Q: The target is 2-phospho-L-lactate guanylyltransferase from Actinomycetota: MSSGAGVVVPVRAFALGNARLAERLDAAERTDLARRFADRVVAAAGELPVVVVTSAPEVEAWAAELGVATIADPGSLDAAAADGRAHLAERGCVRAVIAHADLPFARTLEGVAGDRDEPVVTLVPCHREDGTPVLSVPVAVPFRFAYGPGSFLRHIAETDRLGLEVRVVRDPDLAFDVDVPADLEQLRVRDWS

The starting minibinder is: MSIIEKIYTKEELKELAEKLSPEEIKKFLRELVRYSIEAVKLFIRFVKKKYGEDFVDKQFKNY

A model of the two together, with the target as the first chain:
């Protein structure tokens, strides 16, 4: 019996997906890096069904090469997570794992893909305890995604508002997102390629 | 007990939610979330009673 989970990966145009890195990297370098990060995140889904939320043609082409479904970007990360979850629900999933596309050290999402339709929301905070690079939620609960700076606390508050169990998973591999130039130093330190 | 940590009672959390300014609440929550998710949930409930249901959304948006 499958876990009943699917994975939502919102992916912006690769050239746009690391704008704060422009002081260190040119556009071609940022594009290549963004695609390679997204490759890692999709691979971390393993056997789970994946939907990529995007309207960028190059991202659609990339997803097609991987055999991964795409749906149109509704214009915000909150709406992308919601639309991706609805897409998975329509296809029989009972749980959605929303994962950011910029997680270079992602190895597996199995640790957050359990629990089926149990009333638990699992949150993986970023290494700064601020954002939510990975979130796992039942598809049938009226969860209000609230991404952006401070989202970890907002998602705790939303989970509590709904009376659902909050489970926090502190996973160093999933917690590391690339957002600012200082994060690039960790790629170099760990000889990432 | 082998770990030395500040443990907050329900009454202490209620008092802090009533006494602390919005900026102090933000700083306290960032510290608290590293130690006790249950305390964070309880404290947020007290803060919401004082400042409204959308306080966490509003205060952390202007980070």
């Amino acid at each position: 019996m499958s876990s009943g989970a699917g994975v939502v990966v919102p992916v912006r145009a690769f050239a746009l997906g690391n704008a704060r890195l422009a002081e260190r990297l040119d556009a071609a370098e940022r594009t290549d890096l963004a695609r390679r990060f997204a490759d890692r995140v999709v691979a971390a889904a393993g056997e789970l069904p994946v939907v990529v939320v995007t309207s960028a043609p190059e991202v659609e082409a990339w997803a097609a090469e991987l055999g991964v479904a795409t749906i149109a970007d509704p214009g915000s990360l909150d709406a992308a997570a919601a639309d991706g979850r609805a897409h998975l629900a329509e296809r029989g999933c009972v749980r959605a794992v929303i994962a950011h596309a910029d997680l270079p050290f992602a190895r597996t999402l199995e640790g957050v893909a359990g629990d089926r339709d149990e009333p638990v929301v699992t949150l993986v905070p970023c290494h700064r305890e601020d954002g939510t690079p990975v979130l796992s939620v039942p598809v049938a609960v009226p969860f209000r995604f609230a991404y952006g700076p401070g989202s970890f606390l907002r998602h705790i508050a939303e989970t509590d508002r709904l009376g659902l169990e909050v489970r926090v998973v502190r996973d160093p591999d999933l917690a590391f997102d690339v957002d600012v130039p200082a994060d690039l130093e960790q790629l170099r330190v760990r000889d990432w390629s | 007990m082998s770990i030395i940590e500040k443990i907050y009672t329900k009454e202490e959390l209620k008092e802090l939610a009533e006494k602390l300014s919005p900026e102090e609440i933000k700083k306290f929550l960032r510290e608290l979330v590293r130690y006790s998710i249950e305390a964070v949930k309880l404290f947020i409930r007290f803060v919401k009673k004082k400042y409204g249901e959308d306080f966490v959304d509003k205060q952390f948006k202007n980070y």

A: All structures and binding effects here are model predictions, so experiments could show something different.

Q: Is V33E+R34K+Y63N a gain, a loss, or neutral for binding?

A: A large predicted loss. In the parent sequence, Val33 packs against target Phe152 and Leu153, Arg34 against target Glu129, and Tyr63 against target Pro149. The candidate cannot be placed reliably. Burying a charge at position 33 is a plausible cause, though that substitution is not isolated.

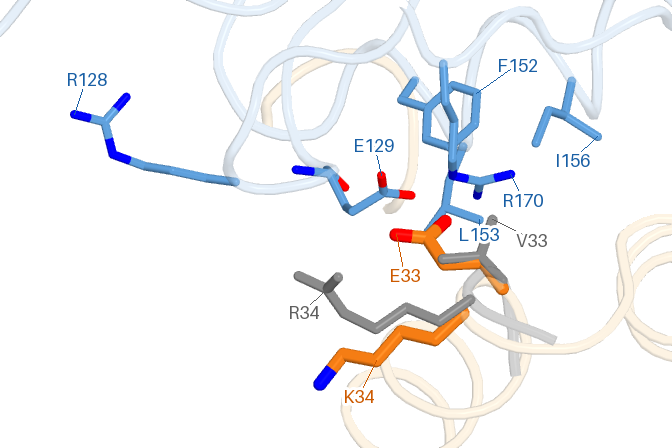
V33E+R34K is overlaid on the parent pose near target Glu129, Phe152 and Leu153, with old side chains gray, new ones orange and target residues blue. Throughout, dashed lines are the polar contacts of just the one model drawn; the text follows the consensus of the predictions, so the two can differ.

Q: What does I44L+F60R do to binding?

A: It weakens predicted binding. Binder Ile44 and Phe60 originally rest on target Ala157 and Leu153, respectively, and the pose now becomes uncertain. Arginine probably suits that nonpolar surface poorly.

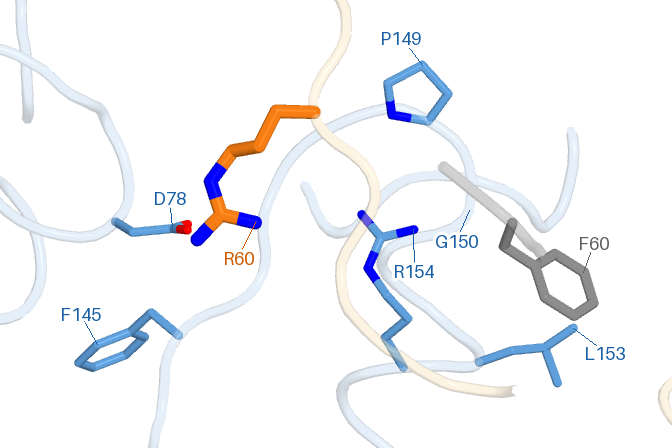
F60R is overlaid on the parent pose near target Pro149, Leu153 and Arg154.

Q: Is the effect of L29M+K41E+I44W on affinity positive, negative, or null?

A: Strongly negative, as modelled. Binder Leu29, Lys41 and Ile44 meet target Leu153, Asp160 and Ala157, respectively, but their replacements leave no dependable pose. Glutamate may repel Asp160, and tryptophan may be too bulky.

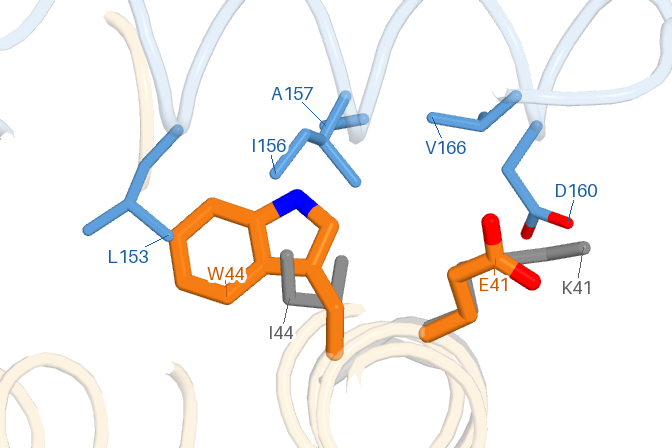
K41E+I44W is overlaid on the parent pose near target Ala157 and Asp160.

Q: Would V56L disrupt binding?

A: No, it greatly enhances predicted binding and joins the parent sequence. Like valine, leucine in the binder's fifth helix lies against target Arg154, but binder Asp57 now forms a salt bridge with that arginine. The longer side chain may seat this helix better.

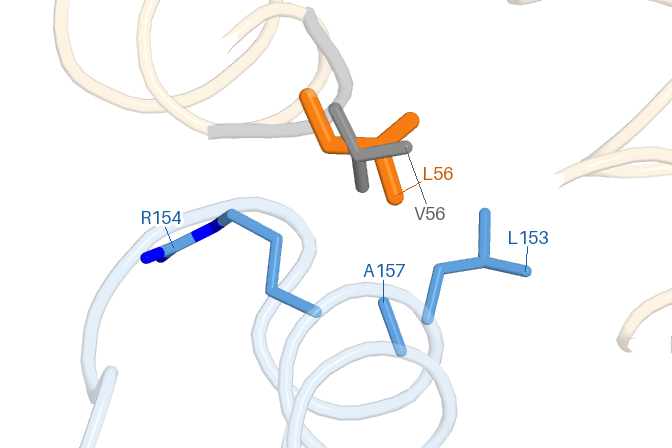
V56L is shown beside target Leu153, Arg154 and Ala157.

Q: How would you label V33Y+K41R+I44M: gain, loss, or neutral?

A: A large computed loss. In the parent sequence, these positions touch the target helix from Phe152 to Asp160; the candidate has no convincing placement. Tyrosine may overfill the space valine occupies.

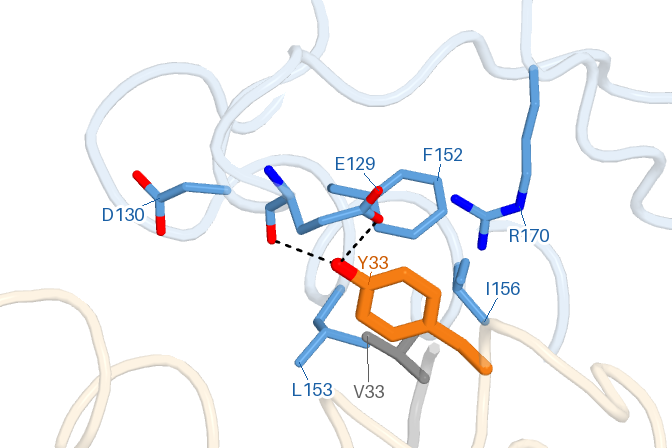
V33Y is shown near target Phe152, Leu153 and Arg170.

Q: What happens to binding with R34E?

A: It is predicted to weaken. Binder Arg34 rests against target Glu129, whereas glutamate only grazes target Glu129 and Arg170. Repulsion between the glutamates is a likely reason.

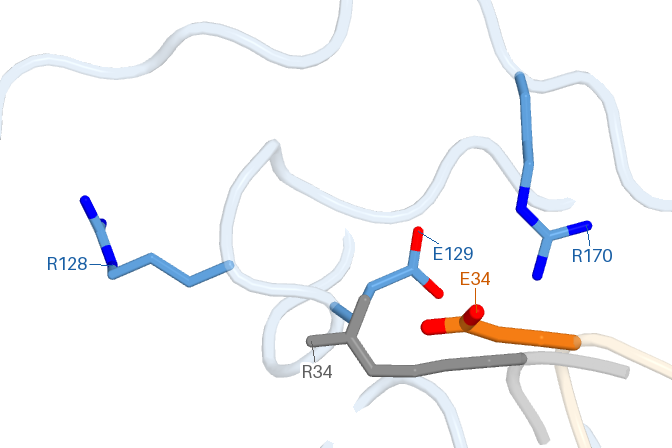
R34E is shown beside target Arg128, Glu129 and Arg170.

Q: Is K41R+Y63D positive, negative, or null for affinity?

A: Positive in the prediction, and both substitutions carry forward. Binder Arg41 keeps lysine's packing against target Asp160 and Val166. It adds a salt bridge to Asp160 and hydrogen bonds to the target's Thr159 side chain and Thr159 and Leu164 backbone. Binder Asp63 brushes target Pro149, where tyrosine no longer has a steady contact, while binder Ile37 loses target Val166. Arginine's broad, hydrogen-donating tip plausibly helps, but the two substitutions cannot be separated.

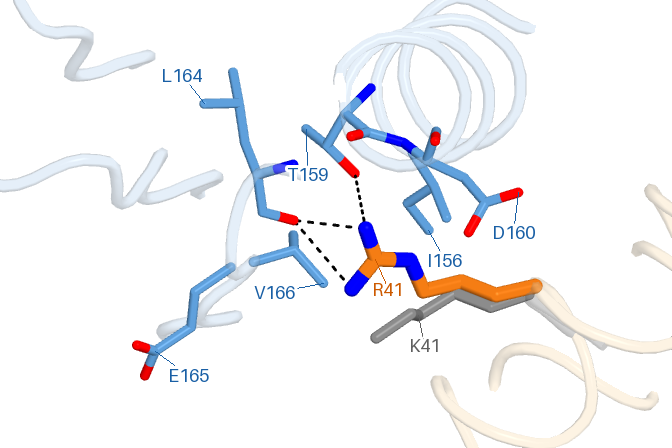
K41R is shown with target Thr159, Asp160, Leu164 and Val166.

Q: Would V33I+I37L+L56H disrupt binding?

A: Yes, severely, by prediction. In the parent sequence, Val33 sits on target Phe152 and Leu153, Ile37 on target Ile156 and Val168, and Leu56 on target Arg154. No reliable pose remains. The nonpolar patch may be sensitive to shape, or histidine may fit poorly beside arginine.

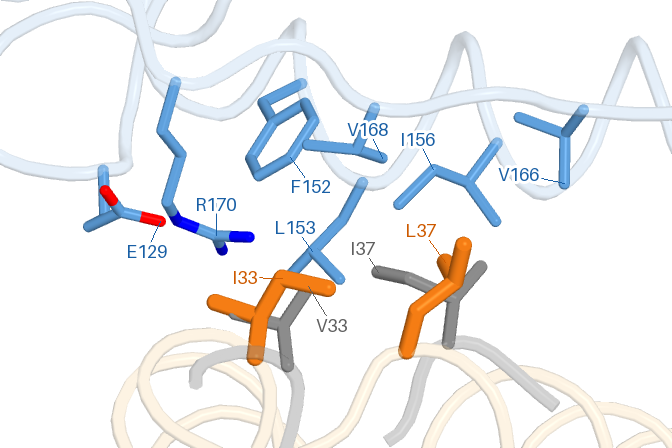
V33I+I37L is shown near target Phe152, Leu153, Ile156 and Val168.

Q: Is I3D+F43L a gain, a loss, or neutral?

A: Neutral as computed, so the parent sequence stays. Neither position steadily contacts the target before or after. Binder Asp63 settles against target Pro149 without evident benefit.

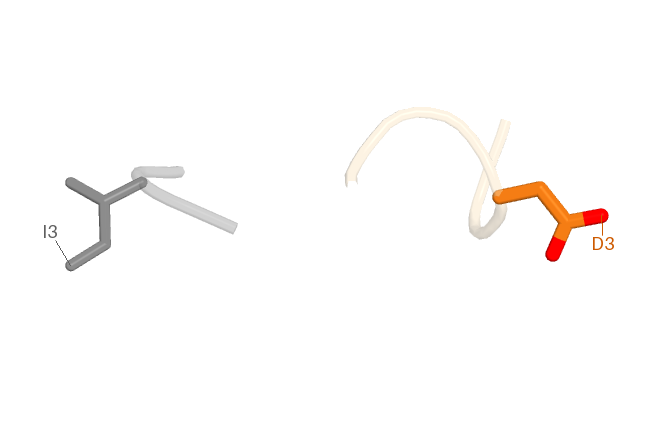
I3D is shown with the old binder overlaid on the new pose and no target residue nearby.

Q: What does R34K alone do?

A: Nothing notable; predicted binding holds steady, and arginine stays. Binder Arg34 here only skims target Arg128, Glu129 and Arg170, and lysine skims just Arg170. Keeping the positive charge may be enough.

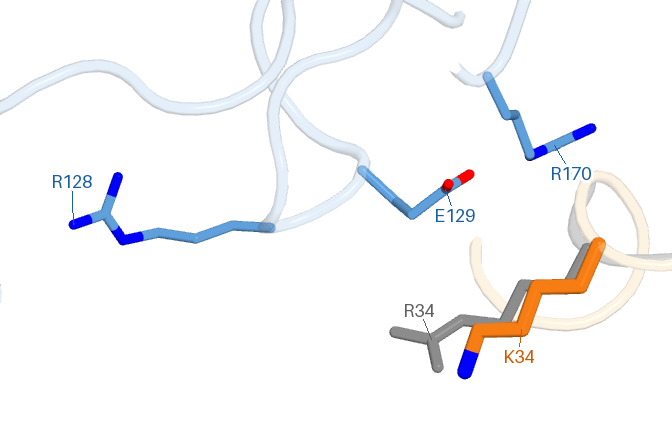
R34K is shown beside target Arg128, Glu129 and Arg170.

Q: Is the effect of E38P+Q59V+K61A positive, negative, or null?

A: Positive for modelled affinity, and all three enter the parent sequence. None of these positions holds a steady target contact before or after. Binder Asp63 gains packing against target Pro149, but that also happens with the neutral I3D+F43L, so the contacts do not explain the improvement.

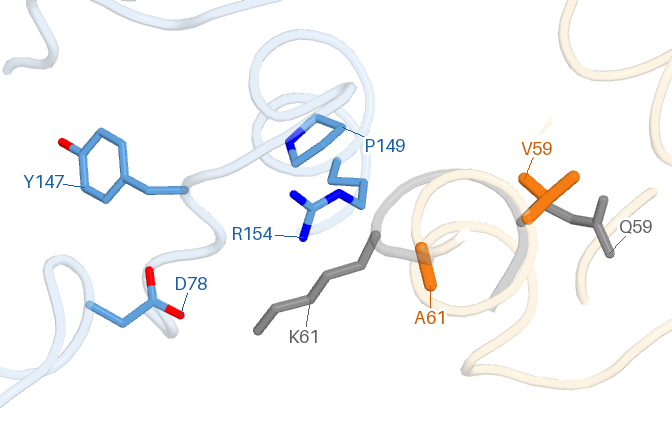
Q59V+K61A is shown with target Tyr147, Pro149 and Arg154.

Q: Would V40P+R45Q disrupt binding?

A: Yes, predicted binding falls sharply. Binder Val40 lightly touches target Leu153 and Ile156, and binder Arg45 forms a salt bridge with target Asp160. The candidate's placement is uncertain. Proline may distort the fourth helix, and glutamine lacks the charge for that bridge.

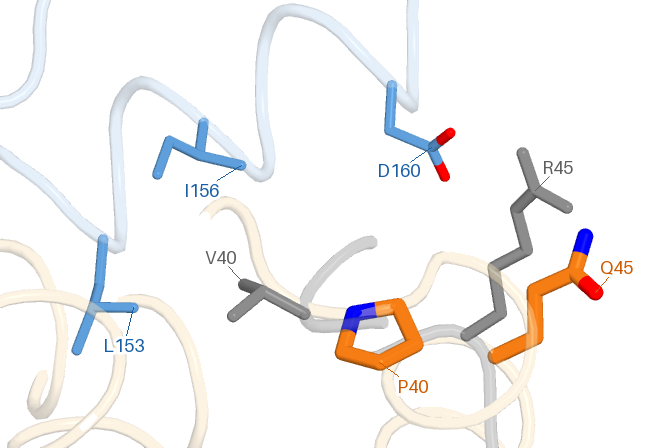
V40P+R45Q is overlaid on the parent pose near target Leu153, Ile156 and Asp160.

Q: Does I37L+R45Y+F60L count as gain, loss, or neutral?

A: A large predicted loss. Binder Tyr45 gives up the bridge to target Asp160. Binder Leu60 retains target Leu153 and Arg154 but lacks phenylalanine's reach to Pro149 and Gly150. Binder Arg30 also loses its bridge to target Asp130. New contacts, including binder Leu37 with target Val166 and binder Lys48 with target Asp160, apparently cannot compensate.

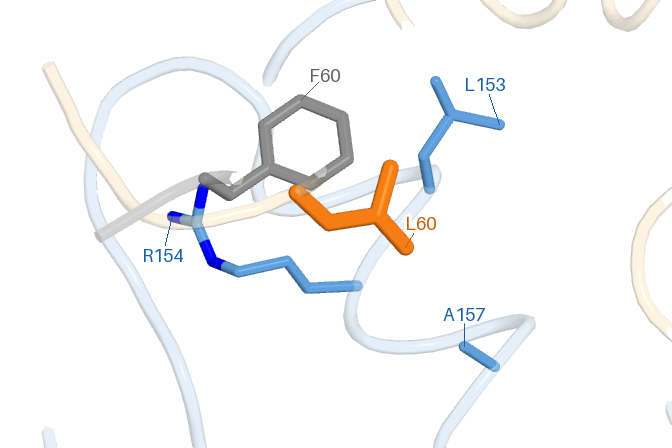
F60L is shown near target Leu153 and Arg154, with the old binder overlaid on the new pose.

Q: What does K48M do to binding?

A: Predicted binding hardly moves, and lysine stays. Either side chain just grazes target Ala157. Binder Ile37 loses target Ile156, and binder Arg41 loses its hydrogen bonds to target Thr159, suggesting that those contacts are dispensable here.

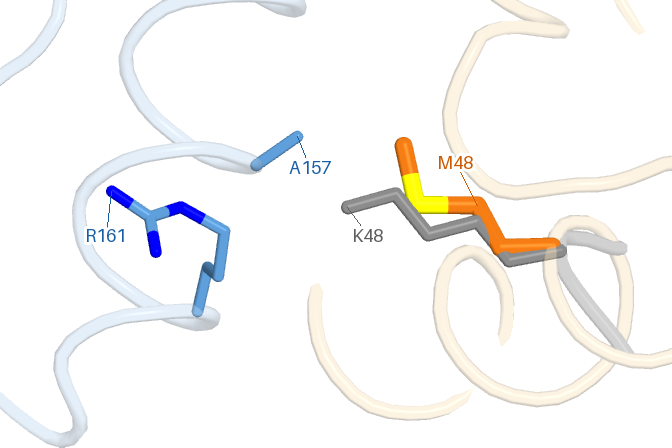
K48M is shown near target Ala157 and Arg161.

Q: Is R34Y+D63M positive, negative, or null for affinity?

A: Negative, as computed. The new side chains still lie against target Glu129 and Pro149, respectively, so packing offers no explanation. Losing the positive charge beside Glu129 may matter, consistent with R34E and R34K.

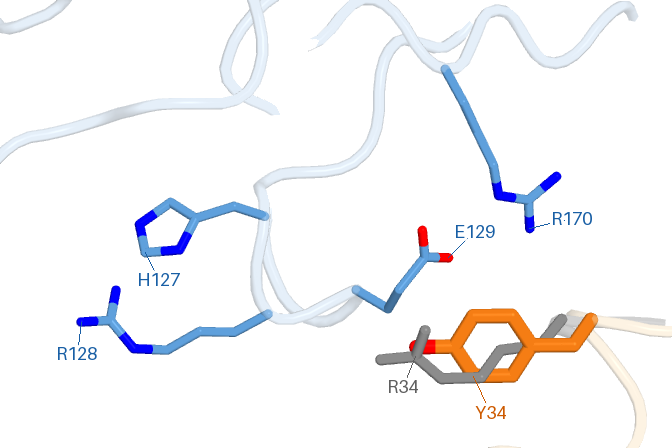
R34Y is shown near target Arg128, Glu129 and Arg170.

Q: Would V33R+R34H+L56G disrupt binding?

A: Yes, heavy disruption is expected. The candidate has no trustworthy pose. Arginine puts bulk and charge where valine meets target Phe152 and Leu153, histidine largely removes the charge beside target Glu129, and glycine offers no side chain to target Arg154. Any of these could contribute.

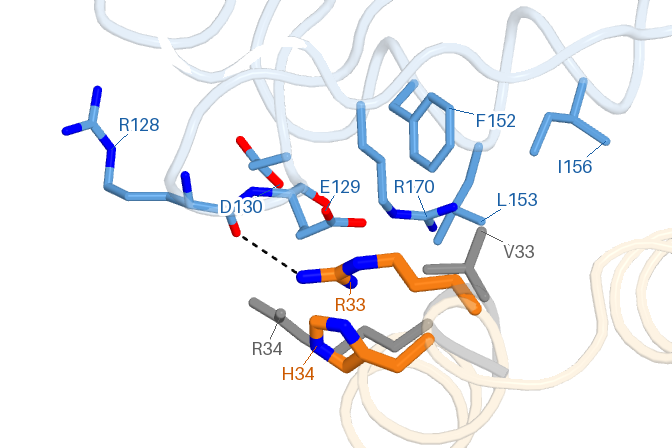
V33R+R34H is shown near target Glu129, Phe152 and Leu153.

Q: Is I37P+K48Q+D63Y a gain, a loss, or neutral?

A: A large modelled loss. Binder Pro37 keeps target Val168 but loses Ile156, while positions 48 and 63 keep their contacts. Binder Arg41 loses its hydrogen bonds to target Thr159, and binder Phe60 leaves target Arg154. Since K48M tolerates some of the same losses, backbone distortion by proline or the change at Phe60 may matter more.

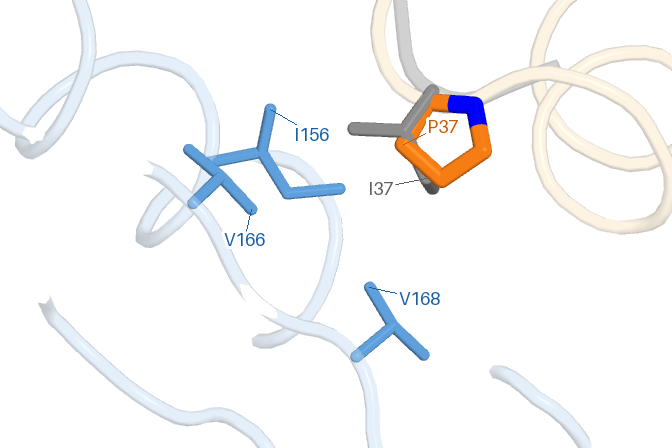
I37P is shown beside target Ile156, Val166 and Val168.

Q: What does R30N+L56M+D57L do to binding?

A: It greatly weakens predicted binding. Binder Asn30 merely brushes target Leu153, where arginine bridges to target Asp130. Binder positions 56 and 57 both let go of target Arg154, and binder Phe60 loses target Pro149 and Gly150. Removing complementary charges probably contributes.

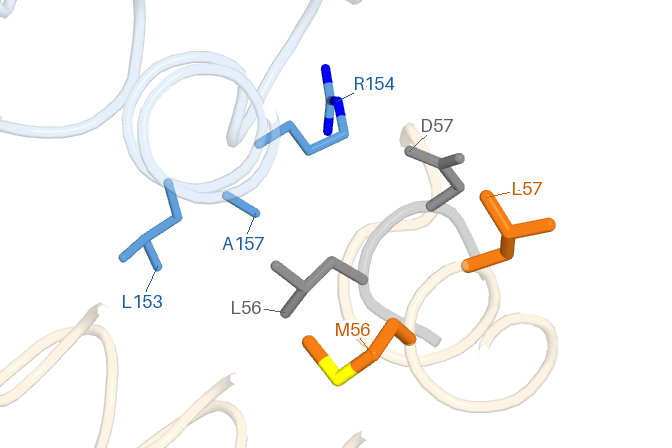
L56M+D57L is shown near target Leu153, Arg154 and Ala157.

Q: Which design is best overall?

A: The one carrying E38P+K41R+V56L+Q59V+K61A+Y63D. Its predicted binding is far better than the starting design's, and its interface is modelled with confidence.

Its sequence is: MSIIEKIYTKEELKELAEKLSPEEIKKFLRELVRYSIPAVRLFIRFVKKKYGEDFLDKVFAND

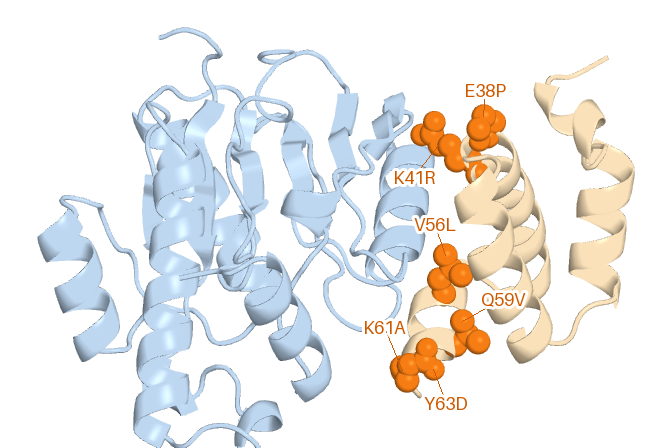
The final complex shows the target in pale blue and the binder in pale orange, with substituted side chains as orange spheres.

Q: What does this target want from a binder?

A: The predictions favor a closely fitted nonpolar core along the target helix. Binder Leu29 and Val33 cover target Leu153, with Val33 also meeting Phe152 and making a backbone hydrogen bond to target Arg170. Binder Ile37 covers target Ile156 and Val168, binder Ile44 meets target Ala157, and binder Phe60 reaches from target Pro149 to Arg154. Leucine at binder position 56, against Arg154, is the clearest individual gain.

Around that core, they favor complementary charges: binder Arg30 for target Asp130, arginine or lysine at 34 near target Glu129, binder Arg41 and Arg45 for target Asp160, and binder Asp57 for target Arg154.

They disfavor glutamate at binder position 34. Judging only from combined substitutions, they also disfavor larger or charged residues at 33, proline at 37 or 40, replacing Ile44 or Phe60, and removing the salt bridges.